Q: The target is translation initiation factor IF-1 from Phytoplasma: MDKSNIKDARVVGVFPNATFQLELLDNKKVIFARISGKIKVNNIRILLGDRVQVDSTKRIVYRYIDKNIDKK

The starting binder is an antibody Fv: VH: EVQLQQSGPELVKPGASVKISCKASGYTFTDYPMHWVKQSHGKSLEWVGYTDNGGGYPGYNQKFKSKATLTLDNSSRTAYMELRSLTSEDSAVYYCVRQDVRDDSPVLHYWGQGTTLTVSS VL: DIKMTQSPSSMYASLGERVTITCKASQGIDNELSWFQQKPGKSPKTLIYRASNLIDGVPSRFSGSGSGQDYSLTISSLEYEDMGIYYCLQTDYRPFTFGAGTKLELK

Predicted complex (target, then binder):
Amino acid sequence: MDKSNIKDARVVGVFPNATFQLELLDNKKVIFARISGKIKVNNIRILLGDRVQVDSTKRIVYRYIDKNIDKK
Amino acid sequence: EVQLQQSGPELVKPGASVKISCKASGYTFTDYPMHWVKQSHGKSLEWVGYTDNGGGYPGYNQKFKSKATLTLDNSSRTAYMELRSLTSEDSAVYYCVRQDVRDDSPVLHYWGQGTTLTVSS
Amino acid sequence: DIKMTQSPSSMYASLGERVTITCKASQGIDNELSWFQQKPGKSPKTLIYRASNLIDGVPSRFSGSGSGQDYSLTISSLEYEDMGIYYCLQTDYRPFTFGAGTKLELK
Repeated sequence: MDKSNIKDARVVGVFPNATFQLELLDNKKVIFARISGKIKVNNIRILLGDRVQVDSTKRIVYRYIDKNIDKK
Repeated sequence: EVQLQQSGPELVKPGASVKISCKASGYTFTDYPMHWVKQSHGKSLEWVGYTDNGGGYPGYNQKFKSKATLTLDNSSRTAYMELRSLTSEDSAVYYCVRQDVRDDSPVLHYWGQGTTLTVSS
Repeated sequence: DIKMTQSPSSMYASLGERVTITCKASQGIDNELSWFQQKPGKSPKTLIYRASNLIDGVPSRFSGSGSGQDYSLTISSLEYEDMGIYYCLQTDYRPFTFGAGTKLELK
């Protein structure tokens, strides 16, 4: 996967079946995305207002955490 | 049945603030974002912004960011738009519109009846 | 902001006539376009979402088409109750933006 196809986004809607409305940070595009297998397997919860990375297939692949949470 | 009941018409003086309400029924309020739309008499509609379906993360059209504050009260199933520092340019009909989600698309489908705001000196 | 250019701004048409209204976006919007009808004193009524999908209860004489930047609403055979103002809306990019409207009047 080309790294240039990964986009930063904010979660602006949470819907059934782990469906998320995102707003891309670079251009304000509104997309709907699902969590990736990696997010699901690692039990990472995606919440309203979270910053995330989404790939070109509209899958959330990373969740940013704030400075109050260990960034390991 | 989805219904959005907006507060009644407002006649206000320049410089005042107003808070328009939109009471929802017929669905789970926290499942769907609420949008606000301004219609100036005889002109195109303008998107003001929205509240997310949790109520914590409103998004604004930059044109309205200094004018409008969008909030929710989940216990009363009511969305609010506060407009401040009113001028005659704020005279309009304001709609709340519930976002639907269809085929991975945001769809502005369920409209309130509109609230007429008149700002006159 | 994406500019939505709607044409014509107004038109007259006869009952039974085929009517086409167009909407052009200033950039591609991936079919994230809705059409609304508004009658005097009433709220807008959503007719079509995602360029071509009819909202339940909207008469089948309404249809939408287009892709990229260019979209159309067609009324196959105009009826009296179809008079009003028609608007398009793009929802691909924030802020969401409307066309200026097309007023449809009986000839």

Where do they meet?

A: Mostly along the target's strands. The heavy chain covers target Phe15, Phe32 and Leu48 and makes polar contacts with Val14, Gln21 and Arg34. The light chain meets target Glu23 and the stretch from Asn27 to Val30. All structures and binding outcomes here come from computation, not measurement. Residues are numbered sequentially along each chain, and each design is compared with its parent, the best design so far.

Q: Light-chain Thr91, in CDR-L3, only grazes target Val30. How does predicted affinity change with T91I?

A: Predicted affinity falls, and the model cannot place the antibody reliably. Isoleucine is larger and lacks threonine's hydroxyl, but so faint an original contact does not explain the loss.

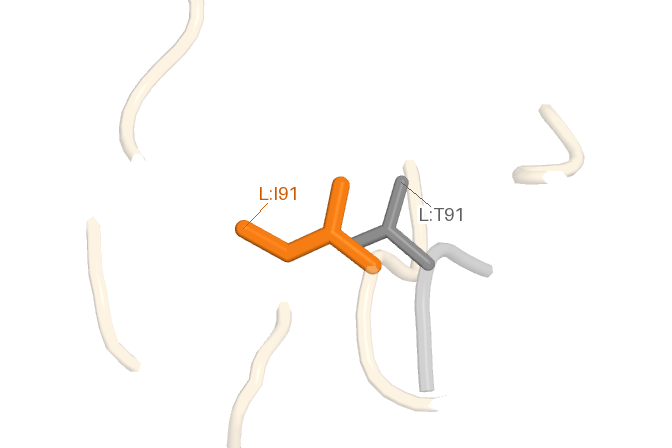
Light-chain T91I, with no target residue near enough to draw; close-ups show the old side chain in gray, the new in orange and target residues in blue. In every panel, a dashed line is a polar contact in that particular model; the description keeps to bonds found in a majority of the models.

Q: Heavy-chain Asn53, in CDR-H2, hydrogen-bonds to the backbone of target Val14. Does N53S help, hurt or make no difference?

A: It hurts predicted binding, and the docking becomes uncertain. Serine can also form hydrogen bonds, but it is shorter and may not reach that backbone.

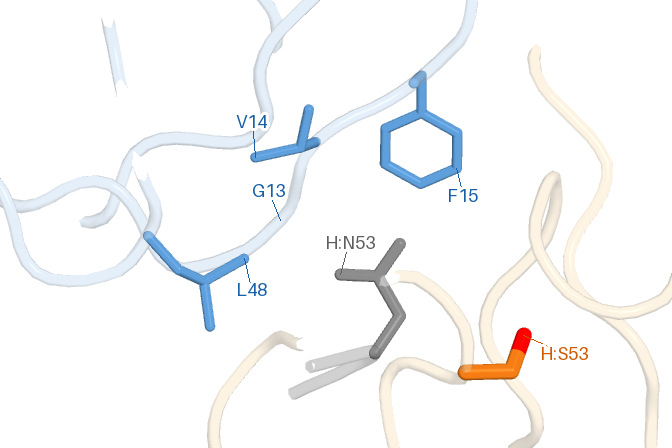
Heavy-chain N53S beside target Gly13, Val14, Phe15 and Leu48.

Q: Heavy-chain Gly55, in CDR-H2, has no steady contact, while Pro106, in CDR-H3, rests against target Phe32. Is a design with G55A and P106V better, worse or tied?

A: Far better in the prediction, so it becomes the parent. Heavy-chain Ala55 now touches target Leu48, and Val106 keeps the contact with Phe32. The added methyl group may cover more of the leucine, and valine may fit the aromatic ring more closely, but neither mutation can be credited separately.

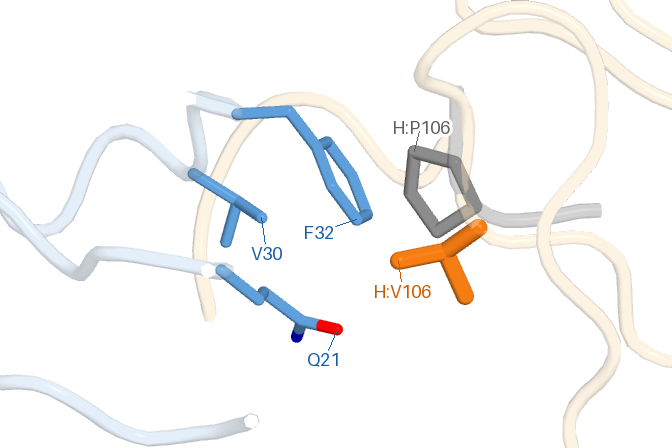
Heavy-chain P106V with target Gln21, Val30 and Phe32.

Q: Light-chain Asp92 forms a salt bridge with target Lys29 and a backbone-to-backbone hydrogen bond with Val30. What does D92N do to predicted affinity?

A: It falls sharply, and no dependable binding arrangement emerges. Asparagine is nearly the same shape but neutral, so the lost charge pairing with the lysine is a likely cause.

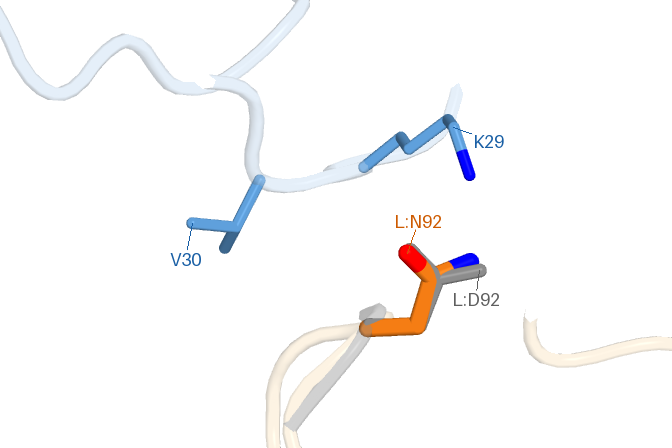
Light-chain D92N, laid onto the parent's pose, near target Lys29 and Val30.

Q: Light-chain Arg94 lies against target Glu23, forms a salt bridge with it and bonds backbone to backbone with Lys28. Light-chain Phe96 touches target Val30. How would you rate R94V with F96Y?

A: The pair hurts predicted binding badly, leaving the antibody's position unresolved. Valine offers the glutamate no polar partner, and tyrosine brings a hydroxyl to a nonpolar contact. Either could be responsible.

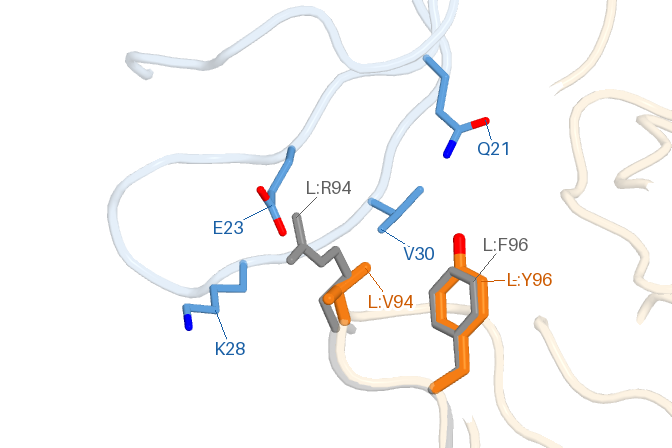
Light-chain R94V and F96Y, laid onto the parent's pose, with target Gln21, Glu23, Lys28 and Val30.

Q: Heavy-chain Asp31, in CDR-H1, just brushes target Phe15, and light-chain Arg94 pairs with target Glu23. Is D31V with R94Y better, worse or a tie?

A: Much worse, as modelled, with no trustworthy picture of the complex. Tyrosine's large ring may hold its hydroxyl in the wrong place for the glutamate, though the heavy-chain valine could also contribute.

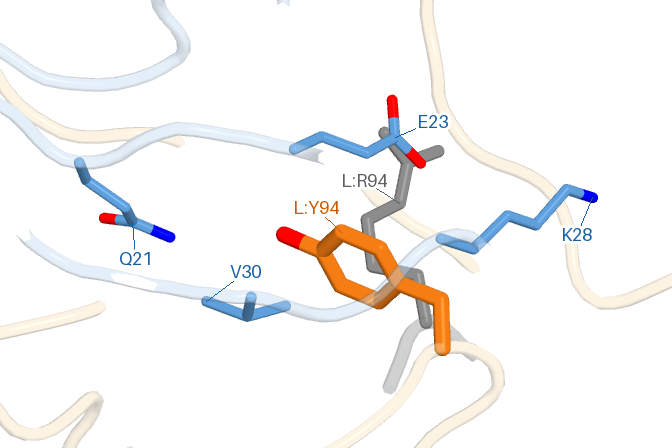
Light-chain R94Y with target Gln21, Glu23, Lys28 and Val30.

Q: Light-chain Asp30, in CDR-L1, also forms a salt bridge with target Lys29. Describe the change in predicted affinity from D30R.

A: Predicted affinity drops steeply, and the model no longer settles on a placement. Reversing the charge probably turns attraction to the lysine into repulsion, besides adding bulk.

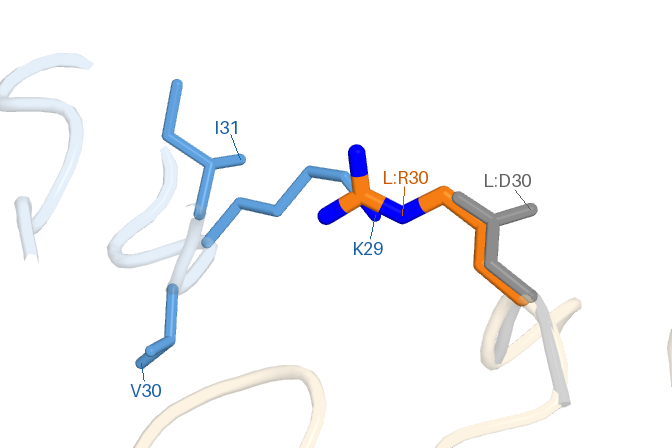
Light-chain D30R, laid onto the parent's pose, near target Lys29, Val30 and Ile31.

Q: Heavy-chain Arg102, in CDR-H3, makes no lasting contact, while light-chain Arg94 engages target Glu23 and Lys28. Does R102P with R94Y help, hurt or come out neutral?

A: It hurts the prediction greatly, and the binding mode is unclear. Proline could distort CDR-H3 without touching the target. Light-chain R94Y has now appeared in two poor designs, which makes it suspect, though neither isolates it.

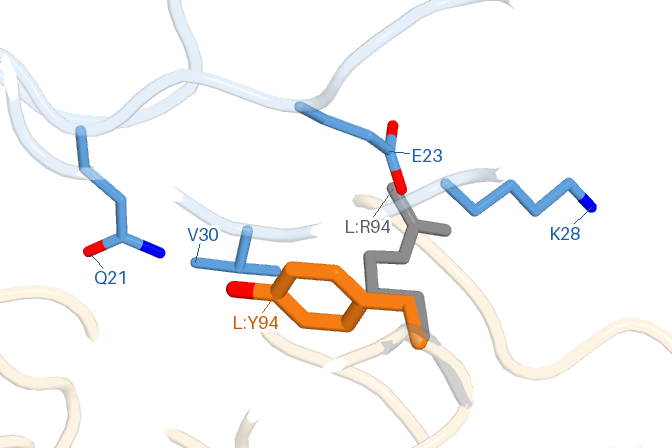
Light-chain R94Y, laid onto the parent's pose, beside target Gln21, Glu23, Lys28 and Val30.

Q: In the parent, heavy-chain Tyr57 lies over target Leu48 and Gly49, and light-chain Asp92 holds target Lys29 and Val30. Which label fits Y57Q with D92Q: better, worse or tie?

A: Worse by a wide predicted margin, without a reliable docking. One glutamine gives up a broad aromatic surface and the other a negative charge. The light-chain D92N result suggests that the latter loss could be enough, but their shares are unknown.

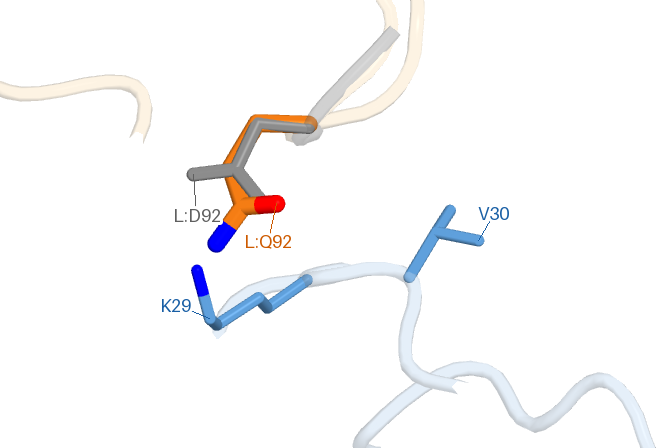
Light-chain D92Q, laid onto the parent's pose, with target Lys29 and Val30.

Q: Take light-chain Asp92 again, with its salt bridge to target Lys29 and backbone bond to Val30. How does predicted affinity respond to D92E?

A: It falls heavily, and the interface cannot be modelled with confidence. Glutamate keeps the charge but is one carbon longer. Together with the asparagine and glutamine designs, this suggests that the position needs both aspartate's charge and its short reach.

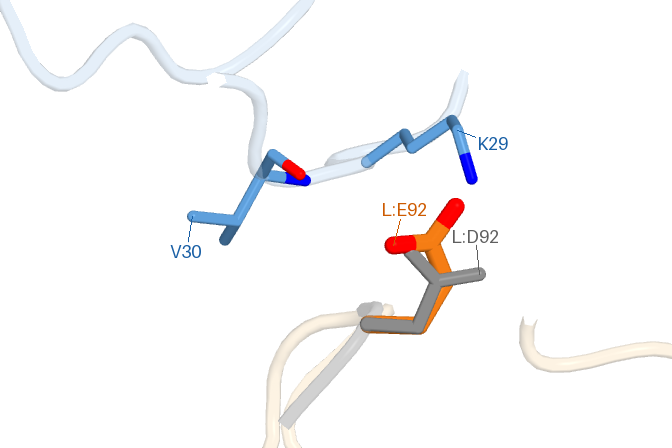
Light-chain D92E, laid onto the parent's pose, next to target Lys29 and Val30.

Q: Heavy-chain Asp104, in CDR-H3, sits against target Phe32 and forms a salt bridge with Arg34. What is your rating for D104Q?

A: It hurts predicted binding severely. Heavy-chain Gln104 still touches target Phe32, and light-chain Arg94 gains contact with target Val30, but the salt bridge is gone. That charge pair apparently matters more than the packing that remains.

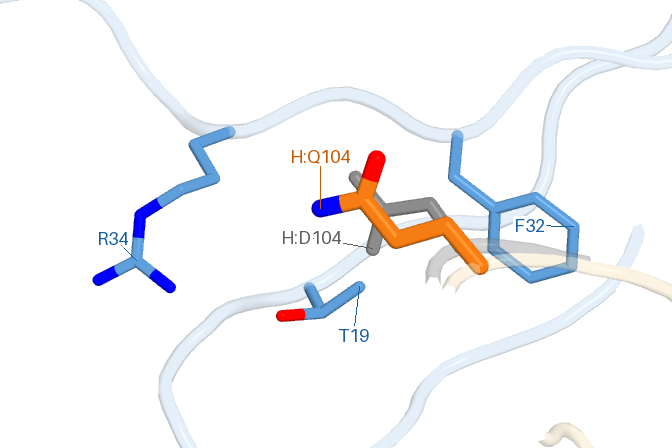
Heavy-chain D104Q with target Thr19, Phe32 and Arg34.

Q: Heavy-chain Val101 touches target Phe15 and Phe32, and heavy-chain Asp104 meets target Phe32 and Arg34. Is V101P with D104W better, worse or level?

A: Far worse in the model, which finds no convincing fit. Tryptophan removes the acidic partner for the arginine and adds considerable bulk, while proline may bend the loop away from the phenylalanines. The effects cannot be separated.

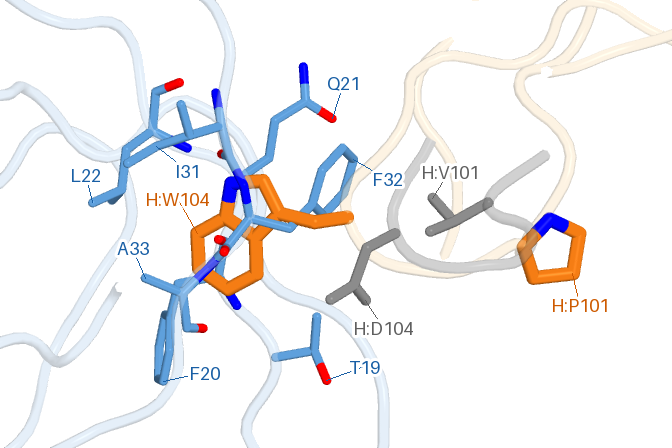
Heavy-chain V101P and D104W, laid onto the parent's pose, with target residues including Thr19, Gln21 and Phe32.

Q: Light-chain Arg94 has its salt bridge to target Glu23 and its backbone bond to Lys28. What happens to predicted affinity with R94H?

A: Predicted affinity rises, and this design becomes the parent. Light-chain His94 hydrogen-bonds to target Glu23, keeps the backbone bond with Lys28 and also rests against Val30. A salt bridge is thus not essential here. The compact polar ring seems able to serve both the glutamate and the valine, which a nonpolar valine or a longer tyrosine may not manage.

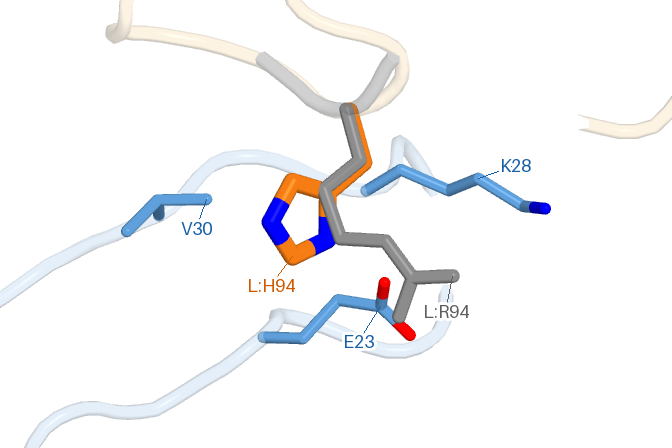
Light-chain R94H with target Glu23, Lys28 and Val30.

Q: Heavy-chain Asp52, in CDR-H2, leans against target Leu48. Is D52N helpful, harmful or neutral?

A: About neutral in the prediction, so the parent stays. Heavy-chain Asn52 keeps the contact with target Leu48, although heavy-chain Ala55 loses its own. This aspartate has no salt bridge to the target, so its shape probably counts for more than its charge.

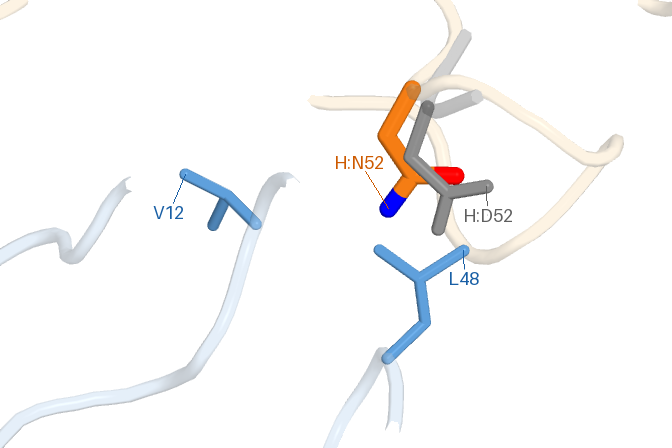
Heavy-chain D52N near target Val12 and Leu48.

Q: Heavy-chain Pro33, in CDR-H1, sits against target Phe15. Would you tag P33V as better, worse or tied?

A: Much worse, by the prediction, and the antibody's placement is in doubt. Valine is also small and nonpolar, so proline's ring shape or its restraint on the backbone may be what matters.

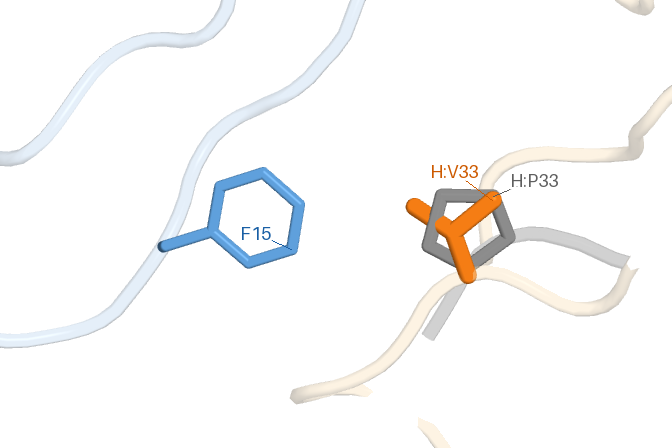
Heavy-chain P33V beside target Phe15.

Q: Heavy-chain Asp52 touches target Leu48, and light-chain His94 contacts target Glu23, Lys28 and Val30. How does predicted affinity change with D52N and H94K together?

A: It falls a long way, with no well-defined complex. Heavy-chain D52N alone is about neutral, so the lysine is the likelier cause. It could in principle pair with the glutamate, but it lacks the flat, hydrogen-bonding group that histidine and arginine share. Positive charge alone seems insufficient.

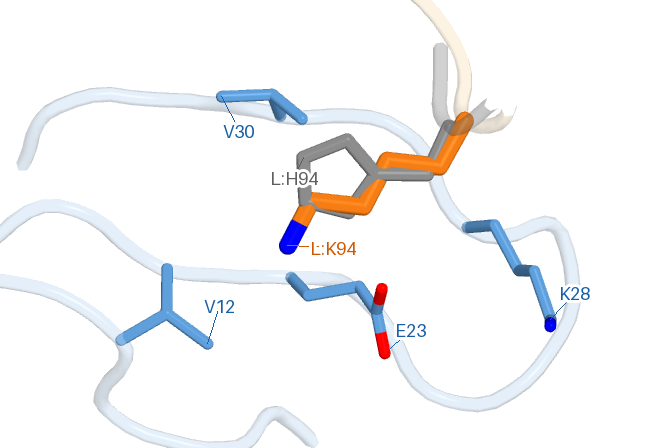
Light-chain H94K, laid onto the parent's pose, with target Val12, Glu23, Lys28 and Val30.

Q: Which design is best overall?

A: The one carrying heavy-chain G55A and P106V and light-chain R94H. Its predicted binding is far better than the start's, though its interface is modelled with only moderate confidence.

Its sequence is: VH: EVQLQQSGPELVKPGASVKISCKASGYTFTDYPMHWVKQSHGKSLEWVGYTDNGAGYPGYNQKFKSKATLTLDNSSRTAYMELRSLTSEDSAVYYCVRQDVRDDSVVLHYWGQGTTLTVSS VL: DIKMTQSPSSMYASLGERVTITCKASQGIDNELSWFQQKPGKSPKTLIYRASNLIDGVPSRFSGSGSGQDYSLTISSLEYEDMGIYYCLQTDYHPFTFGAGTKLELK

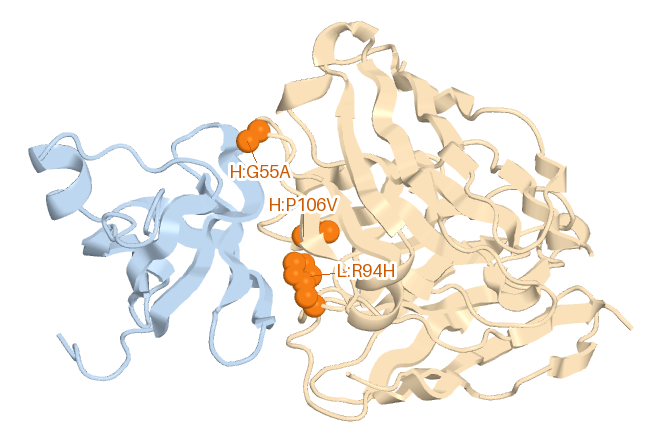
The final complex, with the target pale blue, the binder pale orange and side chains that differ from the start as orange spheres.

Q: What does this target want from a binder?

A: The predictions favor precisely placed acids opposite its basic residues: light-chain Asp30 and Asp92 at target Lys29, and heavy-chain Asp104 at target Arg34. At light-chain position 94 they favor histidine, which bonds to target Glu23 while touching Val30. Light-chain residues 92 and 94 also anchor the loop through backbone bonds to target Val30 and Lys28.

On the nonpolar surface, they favor compact heavy-chain residues: Pro33 and Val101 at target Phe15, and the pairing of Ala55 at target Leu48 with Val106 at target Phe32. Heavy-chain Asn53 is worth keeping for its bond to target Val14, while heavy-chain position 52 accepts aspartate or asparagine.

The predictions argue against neutralizing or reversing the salt-bridging acids, lengthening light-chain Asp92, or replacing light-chain Thr91 with isoleucine. Valine, tyrosine and lysine at light-chain position 94 also look unfavorable, although each appears only alongside another mutation.